# A nanobody against kinesin light chain

The target is kinesin light chain from Dikarya, possibly a single domain of it: MANLAATYCNQERWNEAEGLQIAVMEARKRLLGEEHPDTLGSMGNLALTYKNQGRWKEAEGLEMAVMKARKRLLGEEHPDTLKA

The starting nanobody, numbered sequentially along the chain: EVQLVESGGGLVQPGGSLRLSCAASGFTLVLHGMAWFRQAPGKEREGVSGITGLSGRTYYADSVKGRFTISSDNAKNTVYLQMNSLRPEDTAVYYCARGKSIILLSLKEEDFDYWGKGTLVTVSS

Folding the sequences together gives this model.
């Protein structure tokens, strides 16, 4: 039972880290824009945090959003530069 | 350009079910709380359900708890409202709304900056 209490404390530390990462991501979103590289970097960092917590669906959501934004930024590429 | 397009409204008998969809575009869905609001004739618009796109945490008005389920599909940029056990008092225009913030702490209209045109749900025997 002592192990359960330690587990909850570790989960609280992850929740605190998550809170700080969300706050940074929120500020960057508002100041720089949703697809700015720094905002995307913050999303990637949070996705890694979620993976470390076993929160795979949340991490996937962030990673998909980052990939989509990066494809749009690189997808200003001419159609000739896309090889299927 | 931000767009929210609701669909799935219609006429249904009491006890029936409907599934509303909100197709979102022009923004990153995971970076916004999302919500459904409704407005019955002659009444103020009220929050029905909300979801934080980041964590999937959900919120429900007391009047719909246990009957309505909000969900999201990030791959389709779509938010859903599954409405079961519908009652005549659920008759309203239902609106999809985008939250200003990543985290959705409440269903206050002031926390939302973009709204769809709405979809009508009529529950009538």
């Amino acid at each position: 039972m002592a192990n359960l209490a330690a587990t909850y404390c570790n989960q609280e530390r992850w929740n605190e880290a998550e809170g700080l990462q969300i706050a940074v991501m929120e500020a960057r979103k508002r100041l720089l824009g949703e697809e700015h590289p720094d905002t995307l970097g913050s999303m990637g960092n949070l996705a890694l945090t979620y993976k470390n917590q076993g929160r795979w669906k949340e991490a996937e959501g962030l990673e998909m959003a980052v990939m989509k934004a990066r494809k749009r930024l690189l997808g200003e590429e001419h159609p000739d530069t896309l090889k299927a | 350009e931000v767009q929210l397009v609701e669909s799935g409204g219609g006429l249904v008998q009491p006890g029936g079910s409907l599934r509303l969809s909100c197709a979102a575009s022009g923004f990153t869905l995971v970076l916004h709380g999302m919500a459904w609001f409704r407005q019955a004739p002659g009444k103020e618009r009220e929050g029905v359900s909300g979801i934080t796109g980041l964590s999937g945490r959900t919120y429900y008005a007391d009047s719909v708890k246990g009957r309505f389920t909000i969900s999201s599909d990030n791959a389709k940029n779509t938010v859903y409202l599954q409405m079961n056990s519908l009652r005549p008092e659920d008759t309203a225009v239902y609106y999809c709304a985008r939250g200003k913030s990543i985290i959705l702490l409440s269903l206050k209209e002031e926390d939302f900056d973009y709204w769809g045109k709405g979809t009508l749900v009529t529950v009538s025997s």

All structures and binding outcomes here are computed predictions, not measurements.

## T28->K and S101->N

In the binder's CDR1, T28 hydrogen-bonds through backbone and side chain to E34, a target loop residue. In CDR3, S101 hydrogen-bonds to target R30. With lysine and asparagine in their places, the mutant is far less likely to bind, by the model, than the starting design, which remains the reference. No reliable pose emerges, and either edit could be responsible.

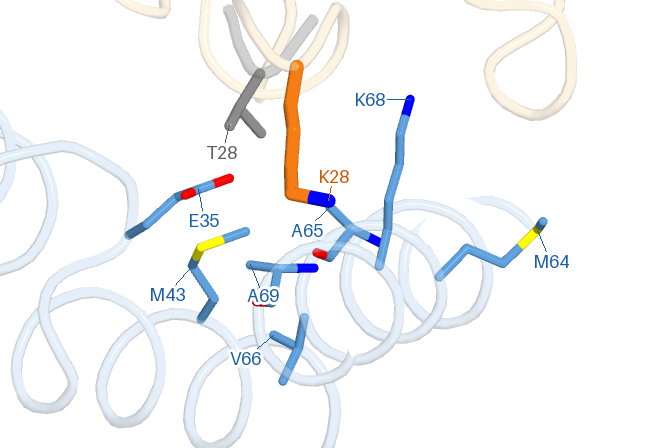
T28->K overlaid on the reference pose, with the old side chain gray, the new one orange, and target residues including M43, A65 and K68 blue. Here and below, any dashes link polar atoms that lie close in one sampled model; the description keeps to bonds found in a majority of the models.

## L31->W

Binder L31, in CDR1, nestles among target M25, K29, E34 and M43, and its backbone hydrogen-bonds to that K29. The model makes the tryptophan mutant much less likely to bind and cannot place it with confidence. The indole is probably too large for the space leucine fills.

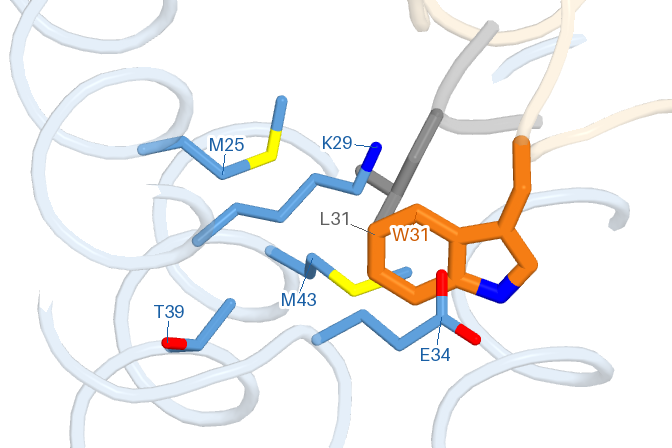
L31->W with target M25, K29, E34, T39 and M43.

## L31->R

The same binder leucine, lying against the target's methionines, now becomes arginine. Binding is again far less likely by the model, and the pose is uncertain. A long, charged side chain presumably suits this greasy spot poorly, especially beside target K29.

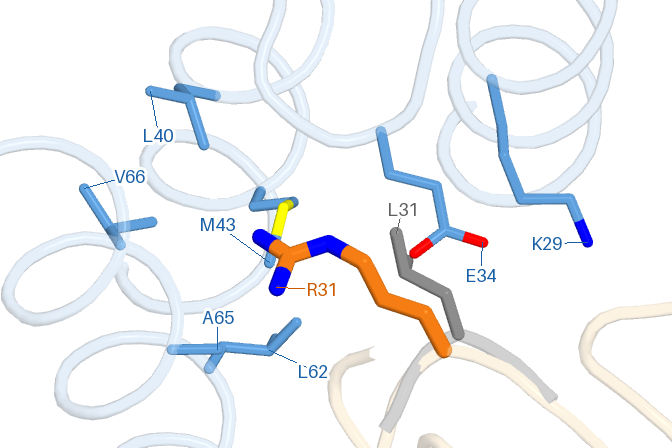
L31->R overlaid on the reference pose, near target K29, E34, M43 and L62.

## R98->G

R98, at the base of the binder's CDR3, only grazes target E34. With glycine there, the predicted likelihood of binding falls steeply, and no dependable pose is found. So faint a contact hardly explains this; the arginine may brace the loop or offer a favorable charge near the glutamate.

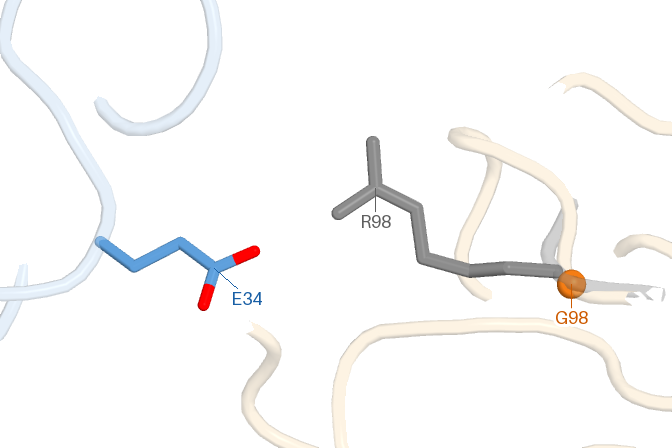
R98->G with target E34.

## I102->K

Binder I102, in CDR3, rests on M25 and E26 of a target helix and makes a backbone hydrogen bond to E26. The lysine mutant is much less likely to bind, by the model, and has no trustworthy placement. Lysine might in principle pair with the glutamate, but hydrophobic cover for the methionine seems to matter more.

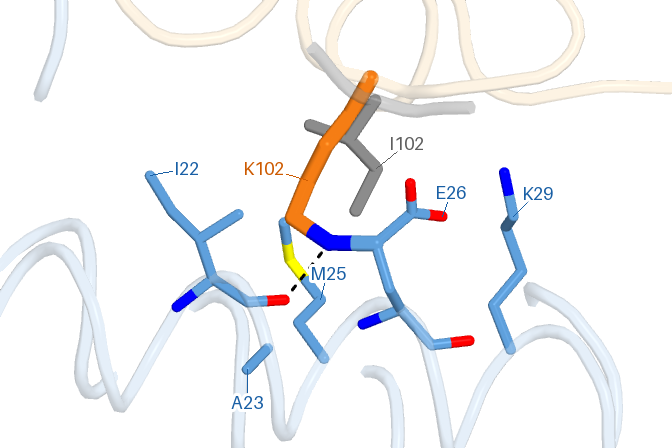
I102->K with target I22, A23, M25, E26 and K29.

## G53->V

G53, in the binder's CDR2, makes no lasting contact with the target. With valine, the mutant is far more likely to bind, by the model, and becomes the reference. V53 makes no steady contact either, and neighboring binder L54 loses its contact with target M25. The contacts do not explain the gain, though replacing a flexible glycine may settle CDR2 into a useful shape.

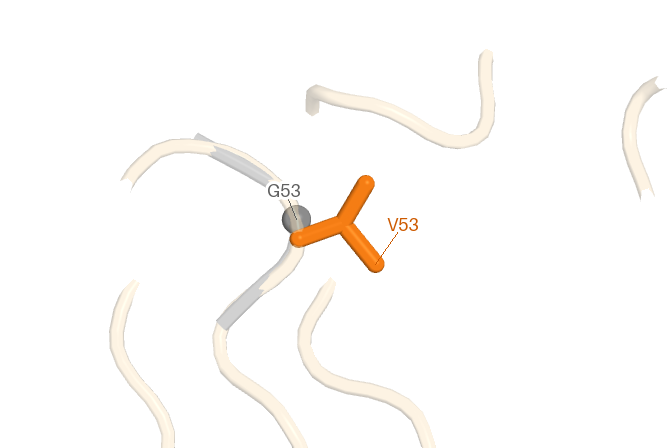
G53->V, with no target residue near enough to draw.

## T28->D

In the new reference, binder T28 leans on target E34 as well as hydrogen-bonding to it. The model finds the aspartate mutant less likely to bind. D28 keeps the backbone bond and forms a salt bridge to target K68, but loses the side-chain bond to E34, which a carboxylate cannot normally donate.

Elsewhere, binder L54 trades target I22 for E58 and G61, and binder S55 reaches E58. Binder V30 and L31 lose target L62 and M25, respectively. The salt bridge apparently cannot pay for the losses.

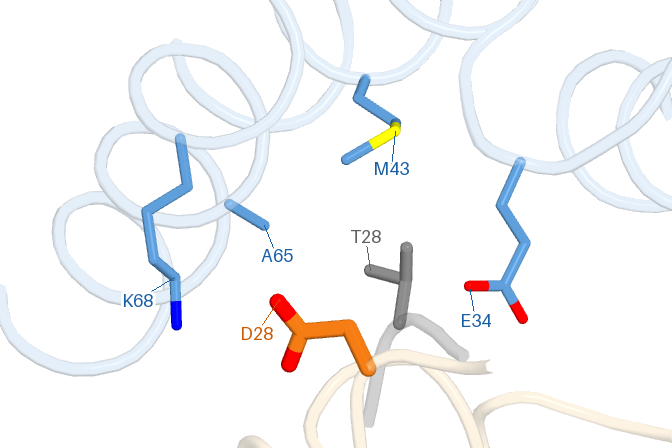
T28->D with target E34, M43, A65 and K68.

## T28->E and K100->S

Binder T28, the partner of target E34, becomes glutamate, while CDR3's K100, whose backbone bonds to target K29, becomes serine. Together they leave the mutant far less likely to bind, by the model. Both backbone bonds survive, and E28 touches target A65 and forms salt bridges to K68 and R72. The side-chain bond to E34 is gone again, a plausible cost, but the edits' effects cannot be separated.

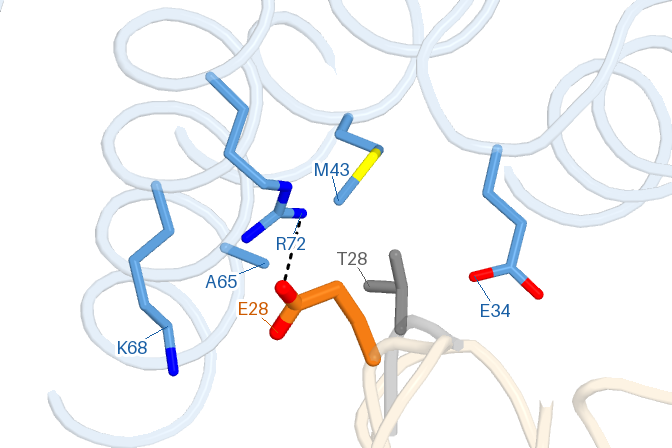
T28->E with target E34, M43, A65, K68 and R72.

## T28->N

Asparagine puts a neutral amide in place of the binder threonine that bonds to target E34. By the model, binding becomes less likely. N28 still lies against E34 and keeps the backbone bond, but makes no side-chain bond. Avoiding negative charge is thus not enough, and the placement of threonine's hydroxyl probably matters.

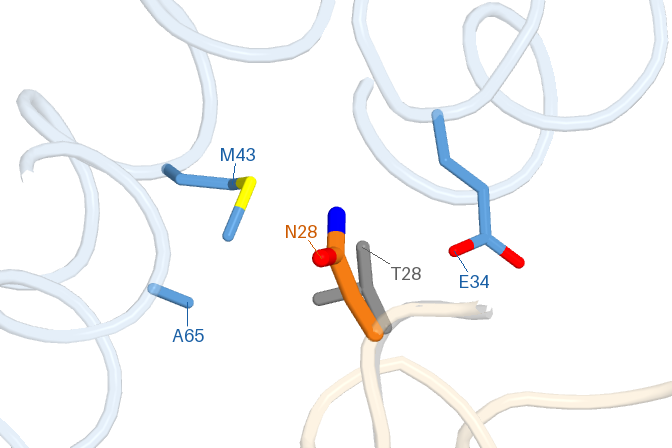
T28->N with target E34, M43 and A65.

## S101->W and I102->R

In this reference, binder S101 only brushes target E26 and K29, while binder I102 sits on M25 and E26. The tryptophan and arginine mutant is much less likely to bind, by the model, and its pose is unresolved. Positive charge at 102 echoes the earlier lysine, but the added bulk at 101 could also be at fault.

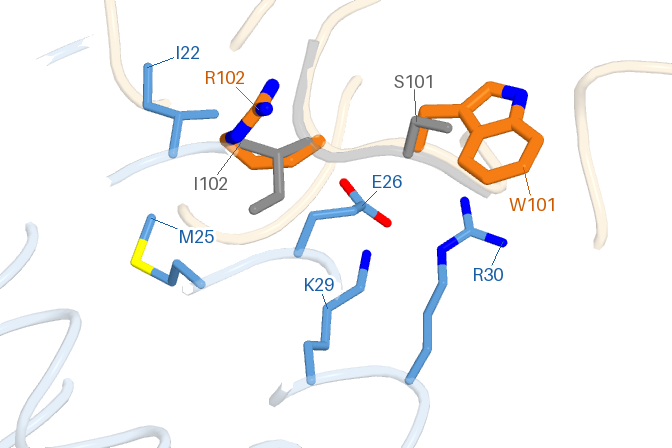
S101->W and I102->R overlaid on the reference pose, with target I22, M25, E26, K29 and R30.

## I103->F

Binder I103, in CDR3, contacts target I22. Phenylalanine keeps the position hydrophobic, and the model rates this mutant far less likely to bind. F103 still reaches I22, but binder L54 loses target I22 and L46, and binder T28 no longer packs against E34. The larger ring may nudge the other loops out of place.

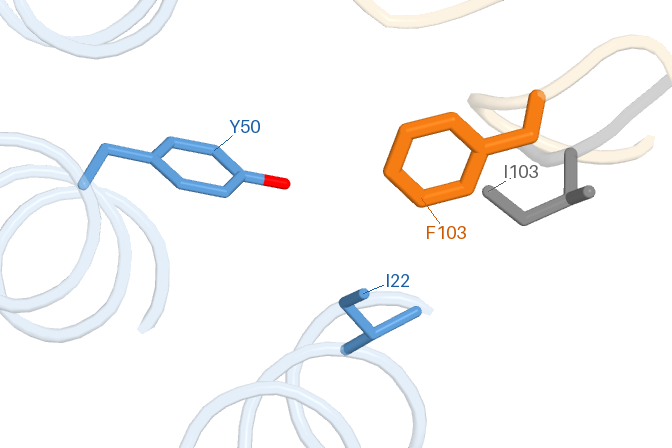
I103->F with target I22 and Y50.

## I102->W

Tryptophan replaces the binder isoleucine lying over target M25 and E26. Binding is much less likely by the model, which offers no convincing pose. Hydrophobicity alone seems insufficient here, perhaps because a broad, rigid ring cannot fit against the helix while preserving the backbone bond.

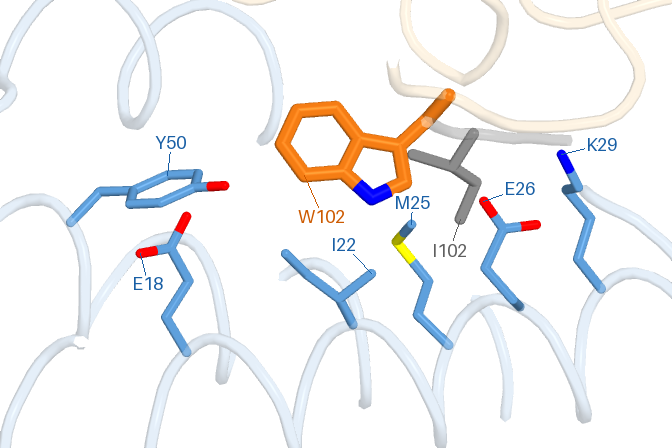
I102->W with target residues including I22, M25, E26 and Y50.

## F27->N

F27, in the binder's CDR1, has only a glancing contact with target E34. The asparagine mutant is less likely to bind, by the model. N27 has no stable target contact, but little is lost directly. More probably, the phenylalanine supports CDR1 from within, as it often does in antibody domains.

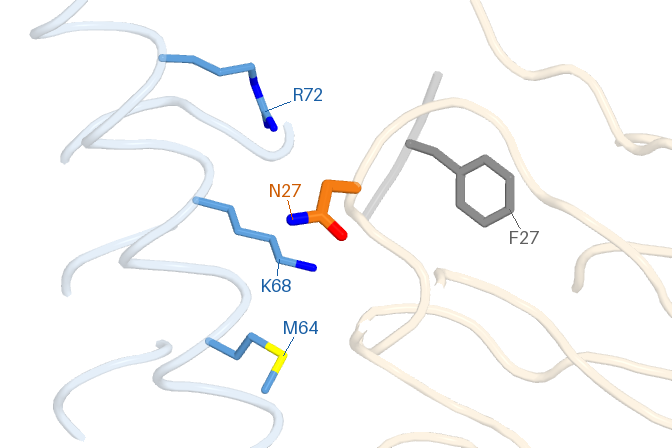
F27->N, with the old binder overlaid on the new pose, near target M64, K68 and R72.

## I102->K

Lysine again replaces binder I102 over target M25 and E26, this time with V53 present. The model judges the mutant far less likely to bind than the reference and cannot settle on a pose. The CDR2 edit evidently does not make a charge here tolerable.

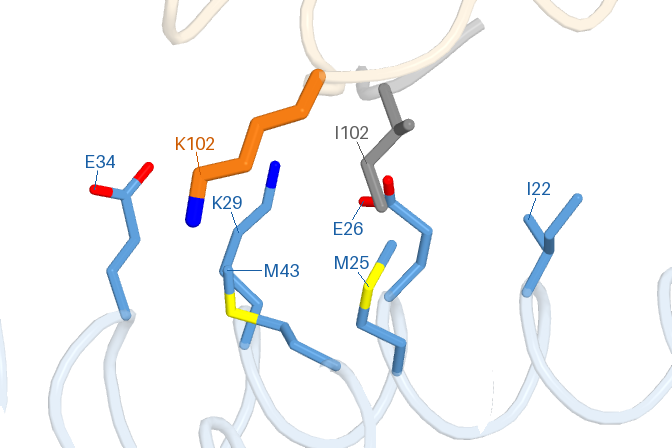
I102->K with target residues including M25, E26, K29 and E34.

## I102->M

Methionine now takes the place of binder I102 against target M25 and E26. This mutant is more likely to bind, by the model, and becomes the reference. M102 keeps the backbone bond to E26 and lies across target I22 and M25. A slim, flexible, uncharged chain probably follows this surface as lysine and tryptophan cannot.

Binder L54 moves from target I22 to E58 and G61, and binder S55 meets E58. Binder T28 and V30 lose their packing against target E34 and L62, respectively. A similar CDR2 shift accompanies T28->D, so it is unlikely to explain the gain alone.

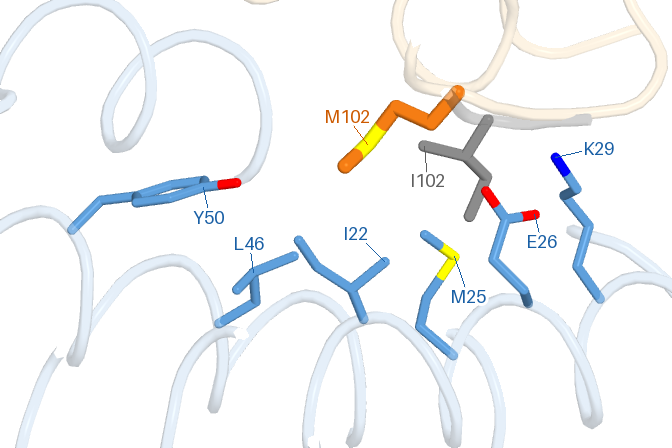
I102->M with target I22, M25, E26, K29, L46 and Y50.

## T28->N

With M102 present, binder T28 still bonds to target E34 through backbone and side chain. Asparagine makes the mutant less likely to bind, by the model. N28 retains only the backbone bond, while binder L31 loses target M25 and binder L54 loses Y50. The missing hydroxyl bond is again the likely cost.

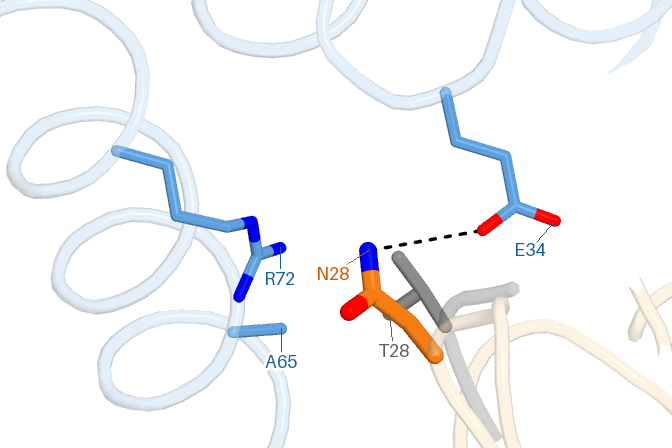
T28->N with target E34, A65 and R72.

## L29->F

Binder L29, in CDR1, has no persistent target contact. With phenylalanine, the mutant is about as likely to bind as the reference, by the model, and the edit is not kept. F29 also stays clear of the target, which may explain the tolerance, although binder T28 regains its packing against target E34.

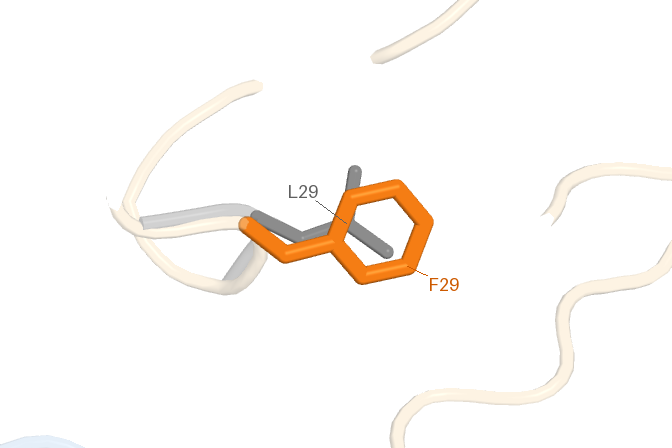
L29->F, with no target residue within drawing range.

## L29->F and L105->K

The same binder edit is now paired with lysine at CDR3's L105, and neither leucine touches the target steadily. The model finds this mutant more likely to bind, and both edits enter the reference. Neither new side chain makes a steady contact. Binder T28 again packs against target E34, while binder H32 and L54 lose target K29 and Y50, respectively.

Since L29->F alone changes little, the gain points to K105, by itself or with F29. The contacts do not show why, though lysine may suit an exposed position better than leucine.

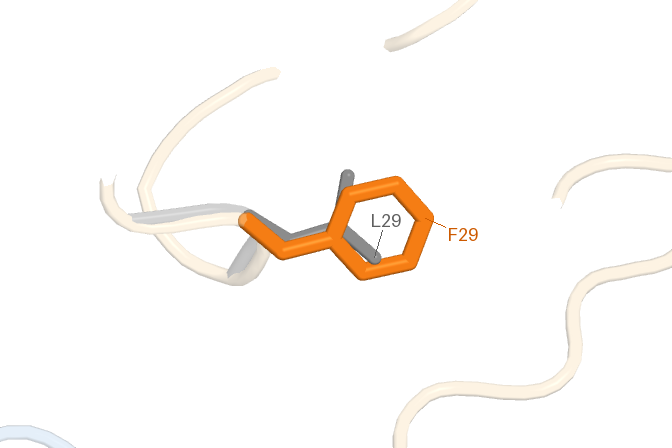
L29->F from the paired edits, with no target residue close enough to show.

## L54->F

Binder L54, in CDR2, now lies against E58, G61 and L62 on a target helix. With phenylalanine, binding is far less likely by the model, so the reference stands. F54 keeps E58 and reaches target Y50, but gives up G61 and L62. The flat ring probably cannot tuck against the helix as leucine does.

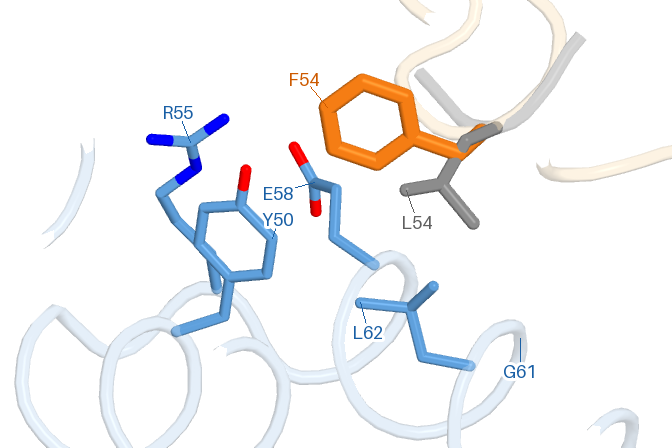
L54->F with target Y50, R55, E58, G61 and L62.

## What this target wants

The best design carries L29->F, G53->V, I102->M and L105->K. By the model, it is far more likely to bind than the starting nanobody, and its interface is predicted with confidence.

Its sequence is: EVQLVESGGGLVQPGGSLRLSCAASGFTFVLHGMAWFRQAPGKEREGVSGITVLSGRTYYADSVKGRFTISSDNAKNTVYLQMNSLRPEDTAVYYCARGKSMILKSLKEEDFDYWGKGTLVTVSS

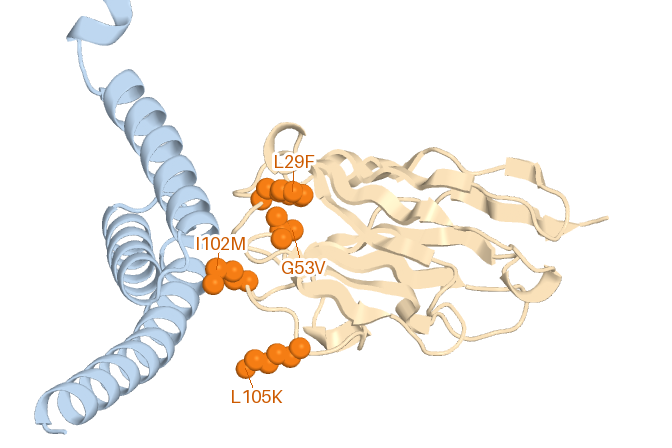
The final complex, with the target pale blue, the binder pale orange, and side chains that differ from the start as orange spheres.

The predictions favor a binder that holds target E34 with hydrogen bonds from T28 and H32. Threonine is preferred at 28 over the acidic and amide replacements tried, even those that gain salt bridges. Backbone bonds from binder L31 and K100 to target K29, and from binder M102 to target E26, complete the polar framework.

Around these bonds, the predictions favor moderately sized, nonaromatic hydrophobic side chains: binder L31 among target M25, K29, E34 and M43, binder M102 on target M25, and binder L54 against target E58, G61 and L62, with binder S55 alongside E58. They disfavor aromatic rings at binder positions 31, 54, 102 and 103, and positive charge at 31 and 102.

Binder residues with little or no target contact also count. The predictions favor keeping F27 and R98, placing valine at 53, and using lysine at 105 together with F29, possibly because these shape the loops or suit their surroundings.